Researcher: This site offers a binder a mostly β-strand surface, where greasy and aromatic side chains lie among threonines and charged groups. How does a helical protein cover the first kind without leaving the polar ones short of partners? The target is an actinomycete protein, Activator of Hsp90 ATPase homolog 1-like protein, possibly just one domain of it.

Target sequence: MPVEFIGANPSATLMRADSRAGFVSLWEAEWSVQGSGLALLVWVDGDDVVRLLTPDAPLGGWLTDTFSRWFPELEGLPEIGEPVECDVVEWHVGSDHARAKVVGADGTRVVTTISRPVETRPGEAESWQLGGVPWTLTNLLTFCTDATLEVDGARVLGRPEVGGADGRAHSSAVIATHETWTRHVQA

Starting binder, a 67-residue minibinder: MRSPREEYIAMIENLFEKAAEDKGATEEERKEFEELMEDLKNAKNDEEFEKKKKKVRELIFSILDKE

Structure prediction before any mutation:
């Protein structure tokens, strides 16, 4: 089974009352079949598109077409737009926090953080069908209680949805590291 | 129950075996991996651990880049 991606994918959904106020996903490809590089997805309530900002349009497009558009976190959000070239001003993904500042060629400005970890545990999904393609995912998931998102100078008013069940923490703010995607060849 | 370092070590060992299964690993590459993993396990602080993580990952990526 071919390994196709090694890296990280922190993400956060910000909730206000019972609805989504914003969403951000940070893709860090340390190695992939489409090279290494960065991509950021962002959406704010009221937007008609999920914006994709990346210095590497082929890589960013591949990440979103292959993975992101099929994720539960994007269910019910608008379509992901065409890649927008950007400058990555600041980027950090670590075990205890993630942070990014990105400026798109279209003038989009994004500042985001994911922080205050409460639990780290292994993640695994075997034969996960994404767009009819079966994948095995392994990663290390760090669940966080805080996330901030600022788009075009405006702070998104919302918080991660935080909870717990069966002795395990849950949050819509998660730092996925050591993320490995392996494609099944006999699907 | 595993420490973060122990979890990383288990995950990187599994990644090496996946890469070796996918692309093949020579005897020399396997010996290098064993040496790098010993260095990683013996890192004296977080800074050294991060530097040694890079070396292990570079070997794995070189295997995955094979034709």
């Amino acid at each position: 089974m071919p390994v196709e991606f090694i890296g990280a994918n922190p993400s956060a959904t910000l909730m206000r009352a019972d609805s989504r106020a914003g969403f951000v996903s940070l893709w860090e490809a340390e190695w992939s079949v489409q090279g290494s590089g960065l991509a950021l997805l962002v959406w704010v309530d009221g937007d008609d598109v999920v914006r994709l900002l990346t210095p590497d349009a082929p890589l960013g497009g591949w990440l979103t077409d292959t993975f992101s558009r099929w994720f539960p976190e994007l269910e019910g959000l608008p379509e992901i737009g065409e890649p927008v070239e950007c400058d990555v001003v600041e980027w950090h993904v670590g075990s205890d926090h993630a942070r990014a500042k990105v400026v798109g060629a279209d003038g989009t400005r994004v500042v985001t953080t994911i922080s205050r970890p409460v639990e780290t545990r292994p993640g695994e999904a075997e034969s996960w069908q994404l767009g009819g393609v079966p994948w095995t995912l392994t990663n290390l998931l760090t669940f966080c209680t805080d996330a901030t998102l600022e788009v075009d100078g405006a702070r998104v008013l919302g918080r991660p949805e935080v909870g717990g069940a069966d002795g395990r923490a849950h949050s819509s703010a998660v730092i996925a590291t050591h993320e490995t995607w392996t494609r099944h060849v006999q699907a | 129950m595993r420490s973060p370092r122990e979890e990383y070590i288990a995950m990187i060992e599994n990644l090496f075996e996946k890469a070796a299964e996918d692309k093949g690993a020579t005897e020399e590459e396997r010996k290098e991996f064993e040496e790098l993993m010993e260095d990683l396990k013996n890192a004296k602080n977080d800074e050294e651990f991060e530097k040694k993580k890079k070396k292990v990952r570079e070997l794995i990526f070189s295997i995955l880049d094979k034709e």

Modeller: Every structure here is predicted, and each verdict on binding comes from scoring the modelled interface, with nothing measured. The binder starts with two helices against the target. On helix 1, Y8 meets target H178, M11 lies against N139, L140 and H178, and L15 touches I6. Binder D22 rests on P2 and hydrogen-bonds to the backbone of V3.

On helix 3, R57 forms a salt bridge with target E30, F61 covers I6, E30 and W31, L64 sits against V3 and W31, and D65 hydrogen-bonds to W31. Each candidate is compared with the reference, meaning the best design so far.

Researcher: What happens with L to Y at position 15 together with L to M at position 64?

Modeller: Computed binding goes down sharply. The binder's leucines cover target I6, V3 and W31 in the reference, but this candidate has no reliable placement, so its new contacts are unknown. Tyrosine adds bulk and methionine adds flexibility, and either or both could be responsible.

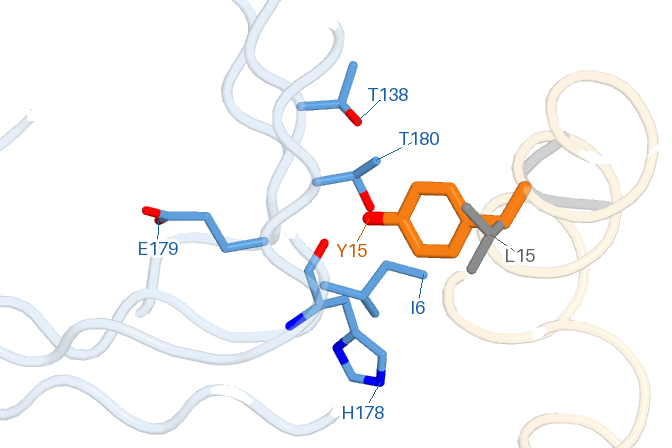
L to Y at position 15, overlaid on the earlier pose near I6, T138, H178, E179 and T180, with the old side chain gray, the new one orange and target residues blue. The close-ups each come from a single predicted structure, whose polar contacts are dashed; the text counts only contacts that most of the models share.

Researcher: And L to H at position 64, alone?

Modeller: That candidate is expected to be a far weaker binder. Leucine lies against target V3 and W31, whereas with histidine the complex is uncertain. A flat, polar ring is probably a poor substitute for branched hydrocarbon on this greasy patch.

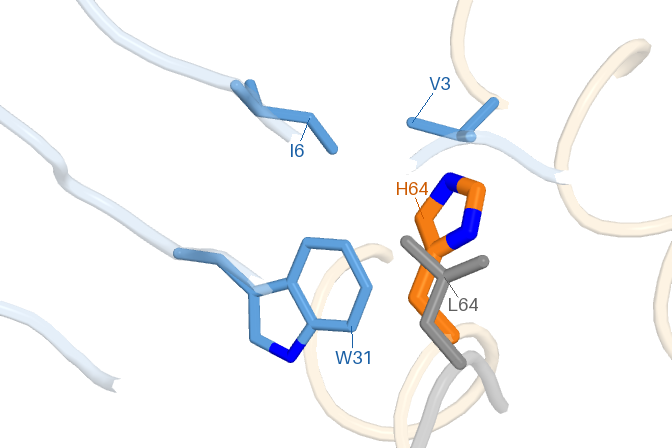
L to H at position 64, with target V3, I6 and W31.

Researcher: How about reversing a charge on helix 1, with E to R at position 7?

Modeller: Computed binding is essentially unchanged, and the edit is not kept. Glutamate only grazes target P122 and L140, while arginine settles against L140. Neither forms a salt bridge, which may be why the sign of the charge matters little.

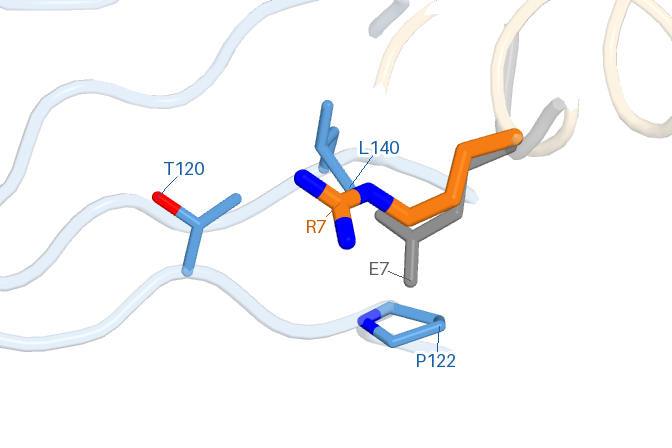
E to R at position 7, with target T120, P122 and L140.

Researcher: What does L to V at position 64 do?

Modeller: It is far inferior by the score. Valine still touches target W31 but loses V3. Helix 1 contacts shift too: binder M11 gains T138 and loses H178, and L15 gains T180. Hydrophobicity alone seems insufficient at position 64, since valine is a carbon shorter than leucine and less comfortable in a helix.

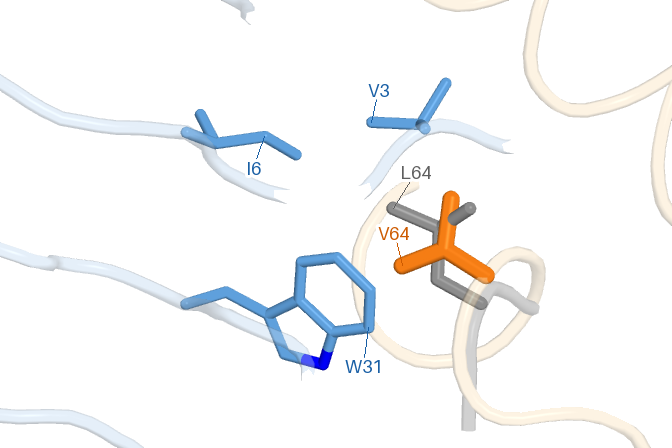
L to V at position 64, with target V3, I6 and W31.

Researcher: And F to V at position 61?

Modeller: The score holds about level, so the reference stays. Valine keeps target W31 while giving up the ring's contacts with I6 and E30. Meanwhile, binder L15 and K18 come against V3, and R57 lies more closely along E30. Those gains may offset the loss.

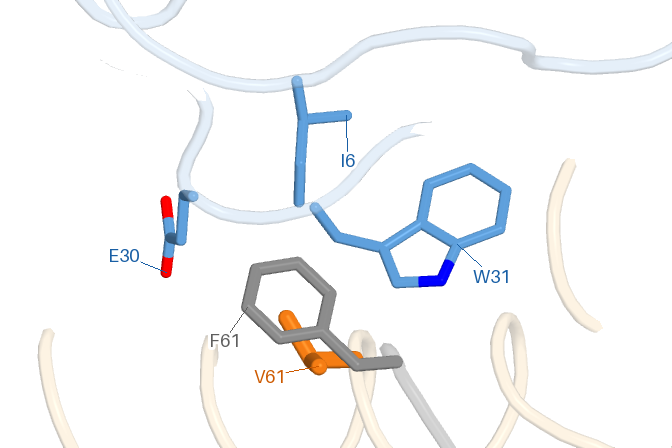
F to V at position 61, with target I6, E30 and W31.

Researcher: Take K to P at position 53 with D to Q at position 65.

Modeller: The pair is expected to make a much weaker binder. In the reference, K53 brushes target H178 and D65 hydrogen-bonds to W31, but the candidate cannot be docked with confidence. Proline can disrupt a helix and glutamine reaches farther than aspartate, so the blame cannot be assigned.

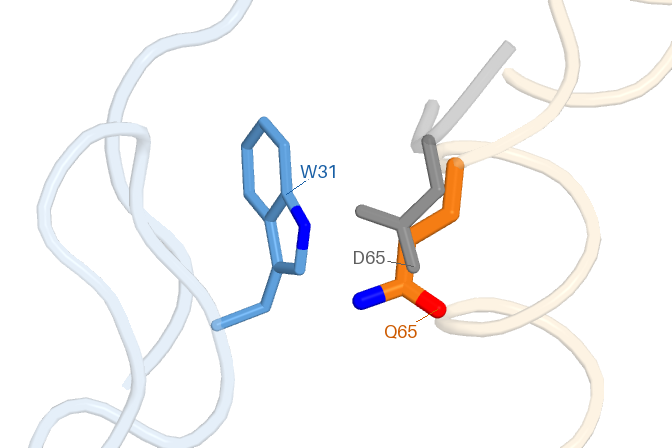
D to Q at position 65, with target W31.

Researcher: What about D to R at position 65?

Modeller: Computed binding drops steeply. Aspartate can accept a hydrogen bond from the ring NH of target W31, whereas arginine's long, positive side chain is a donor. No dependable arrangement emerges, plausibly because that pairing is gone.

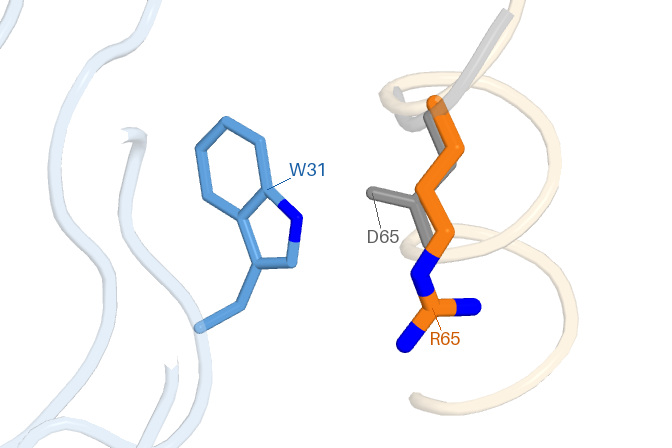
D to R at position 65, with target W31.

Researcher: And D to V at position 65?

Modeller: By the score, it is far inferior, and the binder's position is again unresolved. Valine might seem a natural neighbour for tryptophan, but its side chain cannot replace aspartate's hydrogen bond. I infer that target W31 needs a polar partner from this direction.

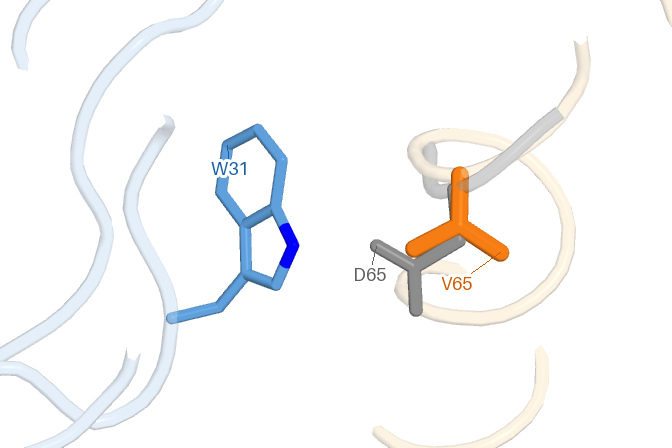
D to V at position 65, with target W31.

Researcher: How does R to K at position 57 fare?

Modeller: It is expected to be a stronger binder and becomes the reference. Lysine preserves arginine's salt bridge with target E30 and also nestles against that residue. The slimmer side chain may fit more closely while supplying the same charge.

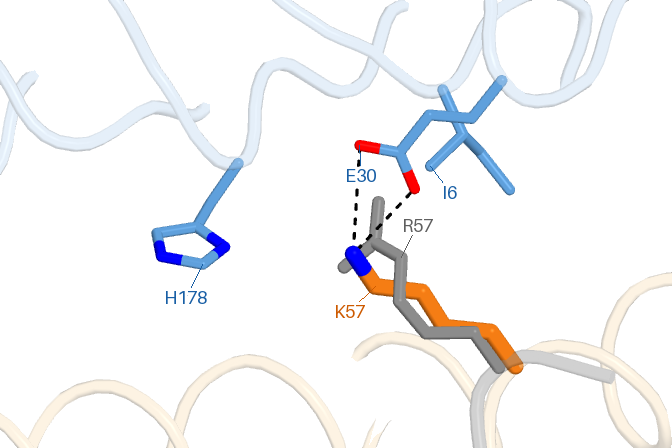
R to K at position 57, with target I6, E30 and H178.

Researcher: With K57 in place, what comes of K to Y at position 18?

Modeller: Computed binding goes down, and lysine stays. It lightly touches target V3, T136, T138 and T182, whereas tyrosine leans on M1, and binder L15 gains V3. The added contacts do not explain the decline, though a flexible amine may suit those threonine hydroxyls better than a rigid ring.

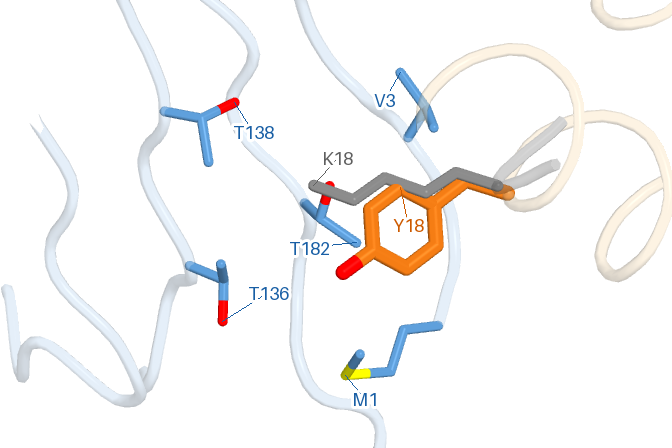
K to Y at position 18, with target M1, V3, T136, T138 and T182.

Researcher: And L to F at position 15?

Modeller: This candidate is inferior by the score, and by a wide margin. Phenylalanine keeps leucine's contact with target I6 and extends to H178 and T180, so lost contacts are not the explanation. The ring may be too bulky for the helix to seat well. That would fit the earlier tyrosine candidate, although it also carried another edit.

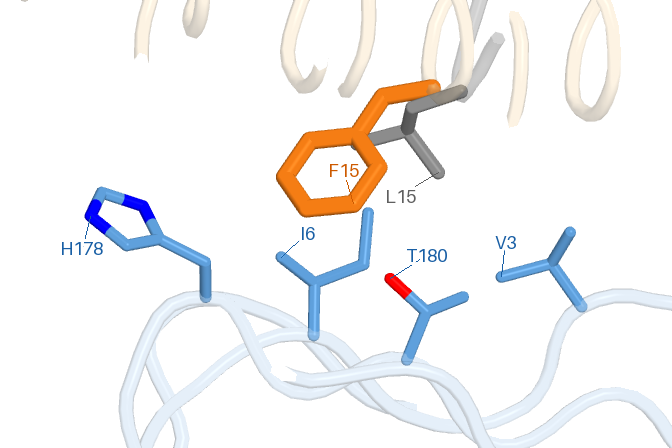
L to F at position 15, with target V3, I6, H178 and T180.

Researcher: What is the verdict on F to N at position 61?

Modeller: A far weaker binder is expected. Phenylalanine spans target I6, E30 and W31, while asparagine leaves the docking in doubt. Since valine is tolerated here, the likely requirement is nonpolar character more than an aromatic ring.

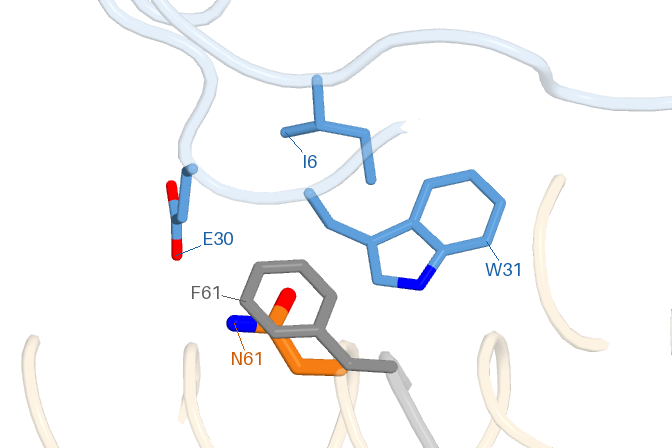
F to N at position 61, with target I6, E30 and W31.

Researcher: And D to N at position 65?

Modeller: Computed binding hardly moves, and the reference keeps aspartate. Asparagine makes the same hydrogen bond to target W31, so the negative charge appears dispensable. A short side chain with an accepting oxygen is what these two share and what arginine and valine lack. Glutamine has the oxygen but is longer, and its result is clouded by the accompanying proline.

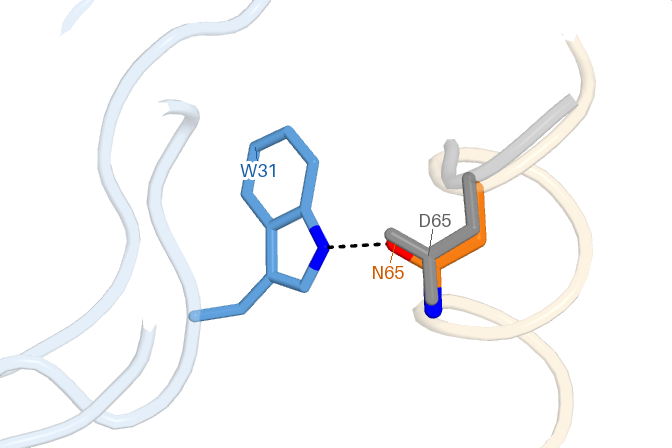
D to N at position 65, with target W31.

Researcher: Near the start of helix 1, what does P to L at position 4 do?

Modeller: Computed binding goes up, and the edit is carried forward. Proline has no lasting contact with the target, but leucine reaches T120. Farther along the helix, binder L15 and K18 gain V3, and K18 hydrogen-bonds to T182. The benefit may come from both the added hydrocarbon and a small reseating of the helix.

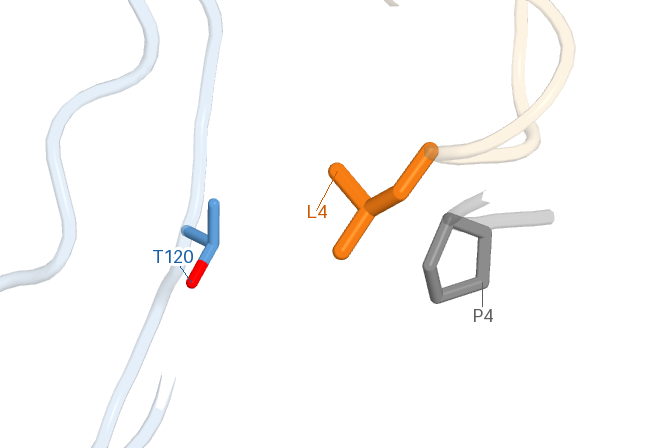
P to L at position 4, with target T120.

Researcher: How about L to K at position 64?

Modeller: It is expected to be a much weaker binder. Leucine's contacts with target V3 and W31 give way to a complex too uncertain to read. Lysine has the length, but probably brings a charge where nonpolar cover is needed. Alongside histidine and valine, it suggests that both shape and hydrophobicity matter here.

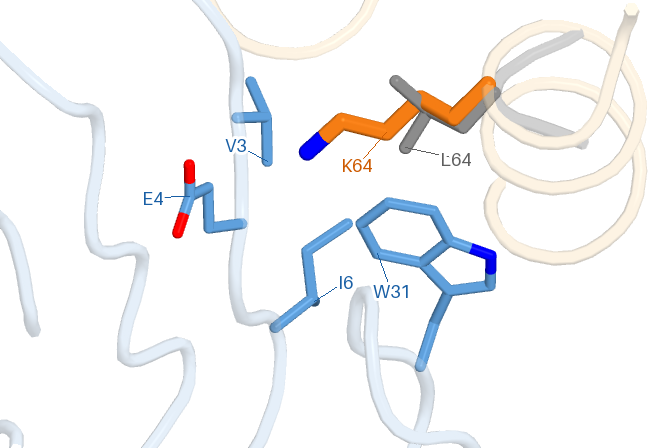
L to K at position 64, overlaid on the earlier pose near target V3, E4, I6 and W31.

Researcher: Consider E to L at position 7 with M to Q at position 11.

Modeller: Together they are inferior by the score, and neither is kept. Leucine retains glutamate's contact with target P122 and adds L140. Methionine lies across T138, N139, L140 and H178, whereas glutamine keeps L140 and H178, loses T138 and hydrogen-bonds to the N139 backbone.

Elsewhere, binder Y8 gains L140, L15 gains T180, and D22 hydrogen-bonds to the V3 backbone. However, L15 and K18 lose V3, and K18 loses its bond to T182. The new hydrogen bonds may not repay those losses, but this candidate cannot separate the two edits.

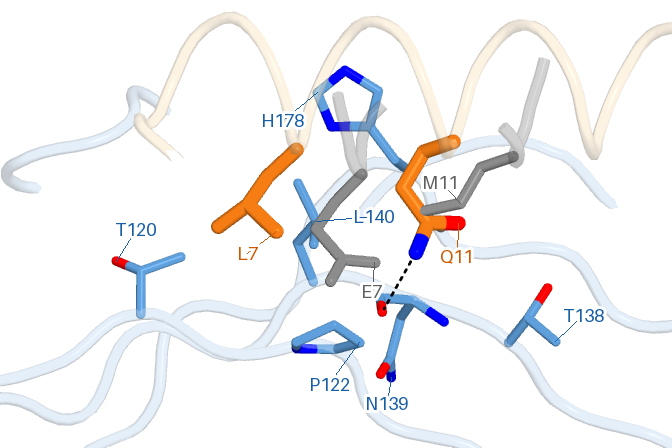
M to Q at position 11 and E to L at position 7, with target T120, P122, T138, N139, L140 and H178.

Researcher: What about Y to I at position 8 with K to A at position 31?

Modeller: This candidate is superior by the score and becomes the reference, with both edits. Tyrosine contacts target H178, while isoleucine reaches L140 as well. Binder position 31, on helix 2, has no steady contact as either residue. A closer nonpolar fit at position 8 is a plausible cause, but alanine could also help by favoring its helix.

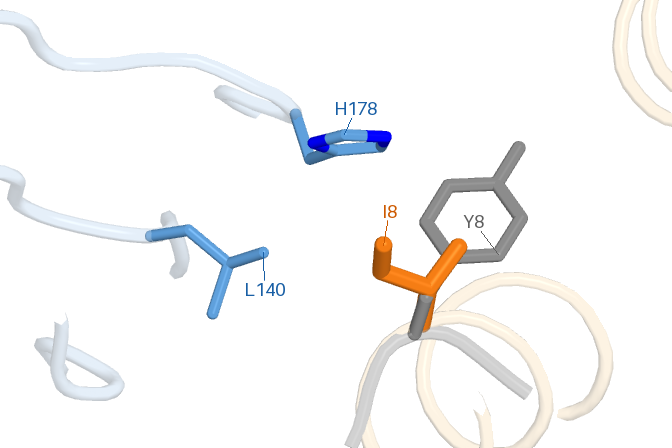
Y to I at position 8, with target L140 and H178.

Researcher: And E to L at position 7, by itself?

Modeller: Computed binding stays about the same, so glutamate remains. Leucine again keeps target P122 and adds L140, with no evident benefit. This points toward glutamine at position 11 as the trouble in the earlier pair, although the reference has since changed.

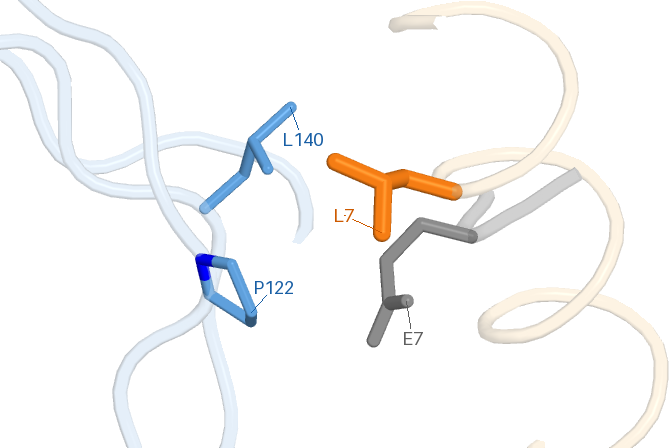
E to L at position 7, with target P122 and L140.

Researcher: Which design comes out best overall?

Modeller: The one combining P to L at position 4, Y to I at position 8, K to A at position 31 and R to K at position 57. It is expected to be a far stronger binder than the start, and its interface is confidently predicted. In this complex, binder L4 rests on target L140, and K53 lies against H178 and hydrogen-bonds to it.

Final sequence: MRSLREEIIAMIENLFEKAAEDKGATEEERAEFEELMEDLKNAKNDEEFEKKKKKVKELIFSILDKE

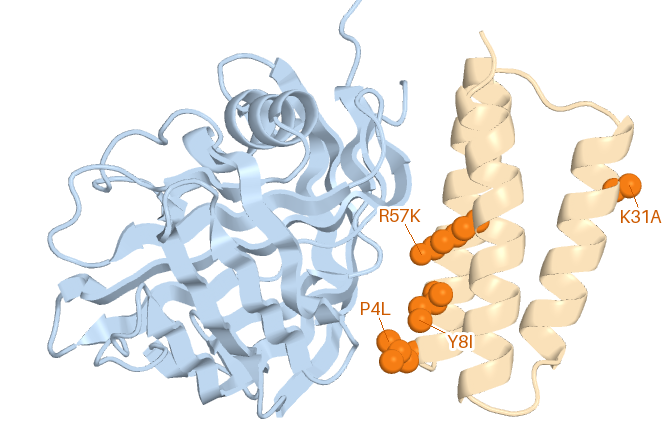
The whole final complex, with the target pale blue, the binder pale orange and the side chains that differ from the start as orange spheres.

Researcher: So what does this target want from a binder?

Modeller: On helix 3, the predictions favor leucine at 64 against target V3 and W31, a nonpolar residue at 61, and a short acceptor, aspartate or asparagine, at 65 for W31. At 57, they prefer lysine to arginine as the partner for E30.

On helix 1, they favor leucine at 4 and probably isoleucine at 8 and methionine at 11, gathered around target L140, with the latter two also meeting H178. Leucine suits 15, over V3 and I6, and lysine suits 18, beside T182. Position 7 is tolerant.

They argue against aromatic rings at 15 and 18, asparagine at 61, a shorter or polar side chain at 64, and losing the acceptor at 65. Extra contacts alone do not ensure better computed binding, so each side chain should match the size and polarity of the patch it faces.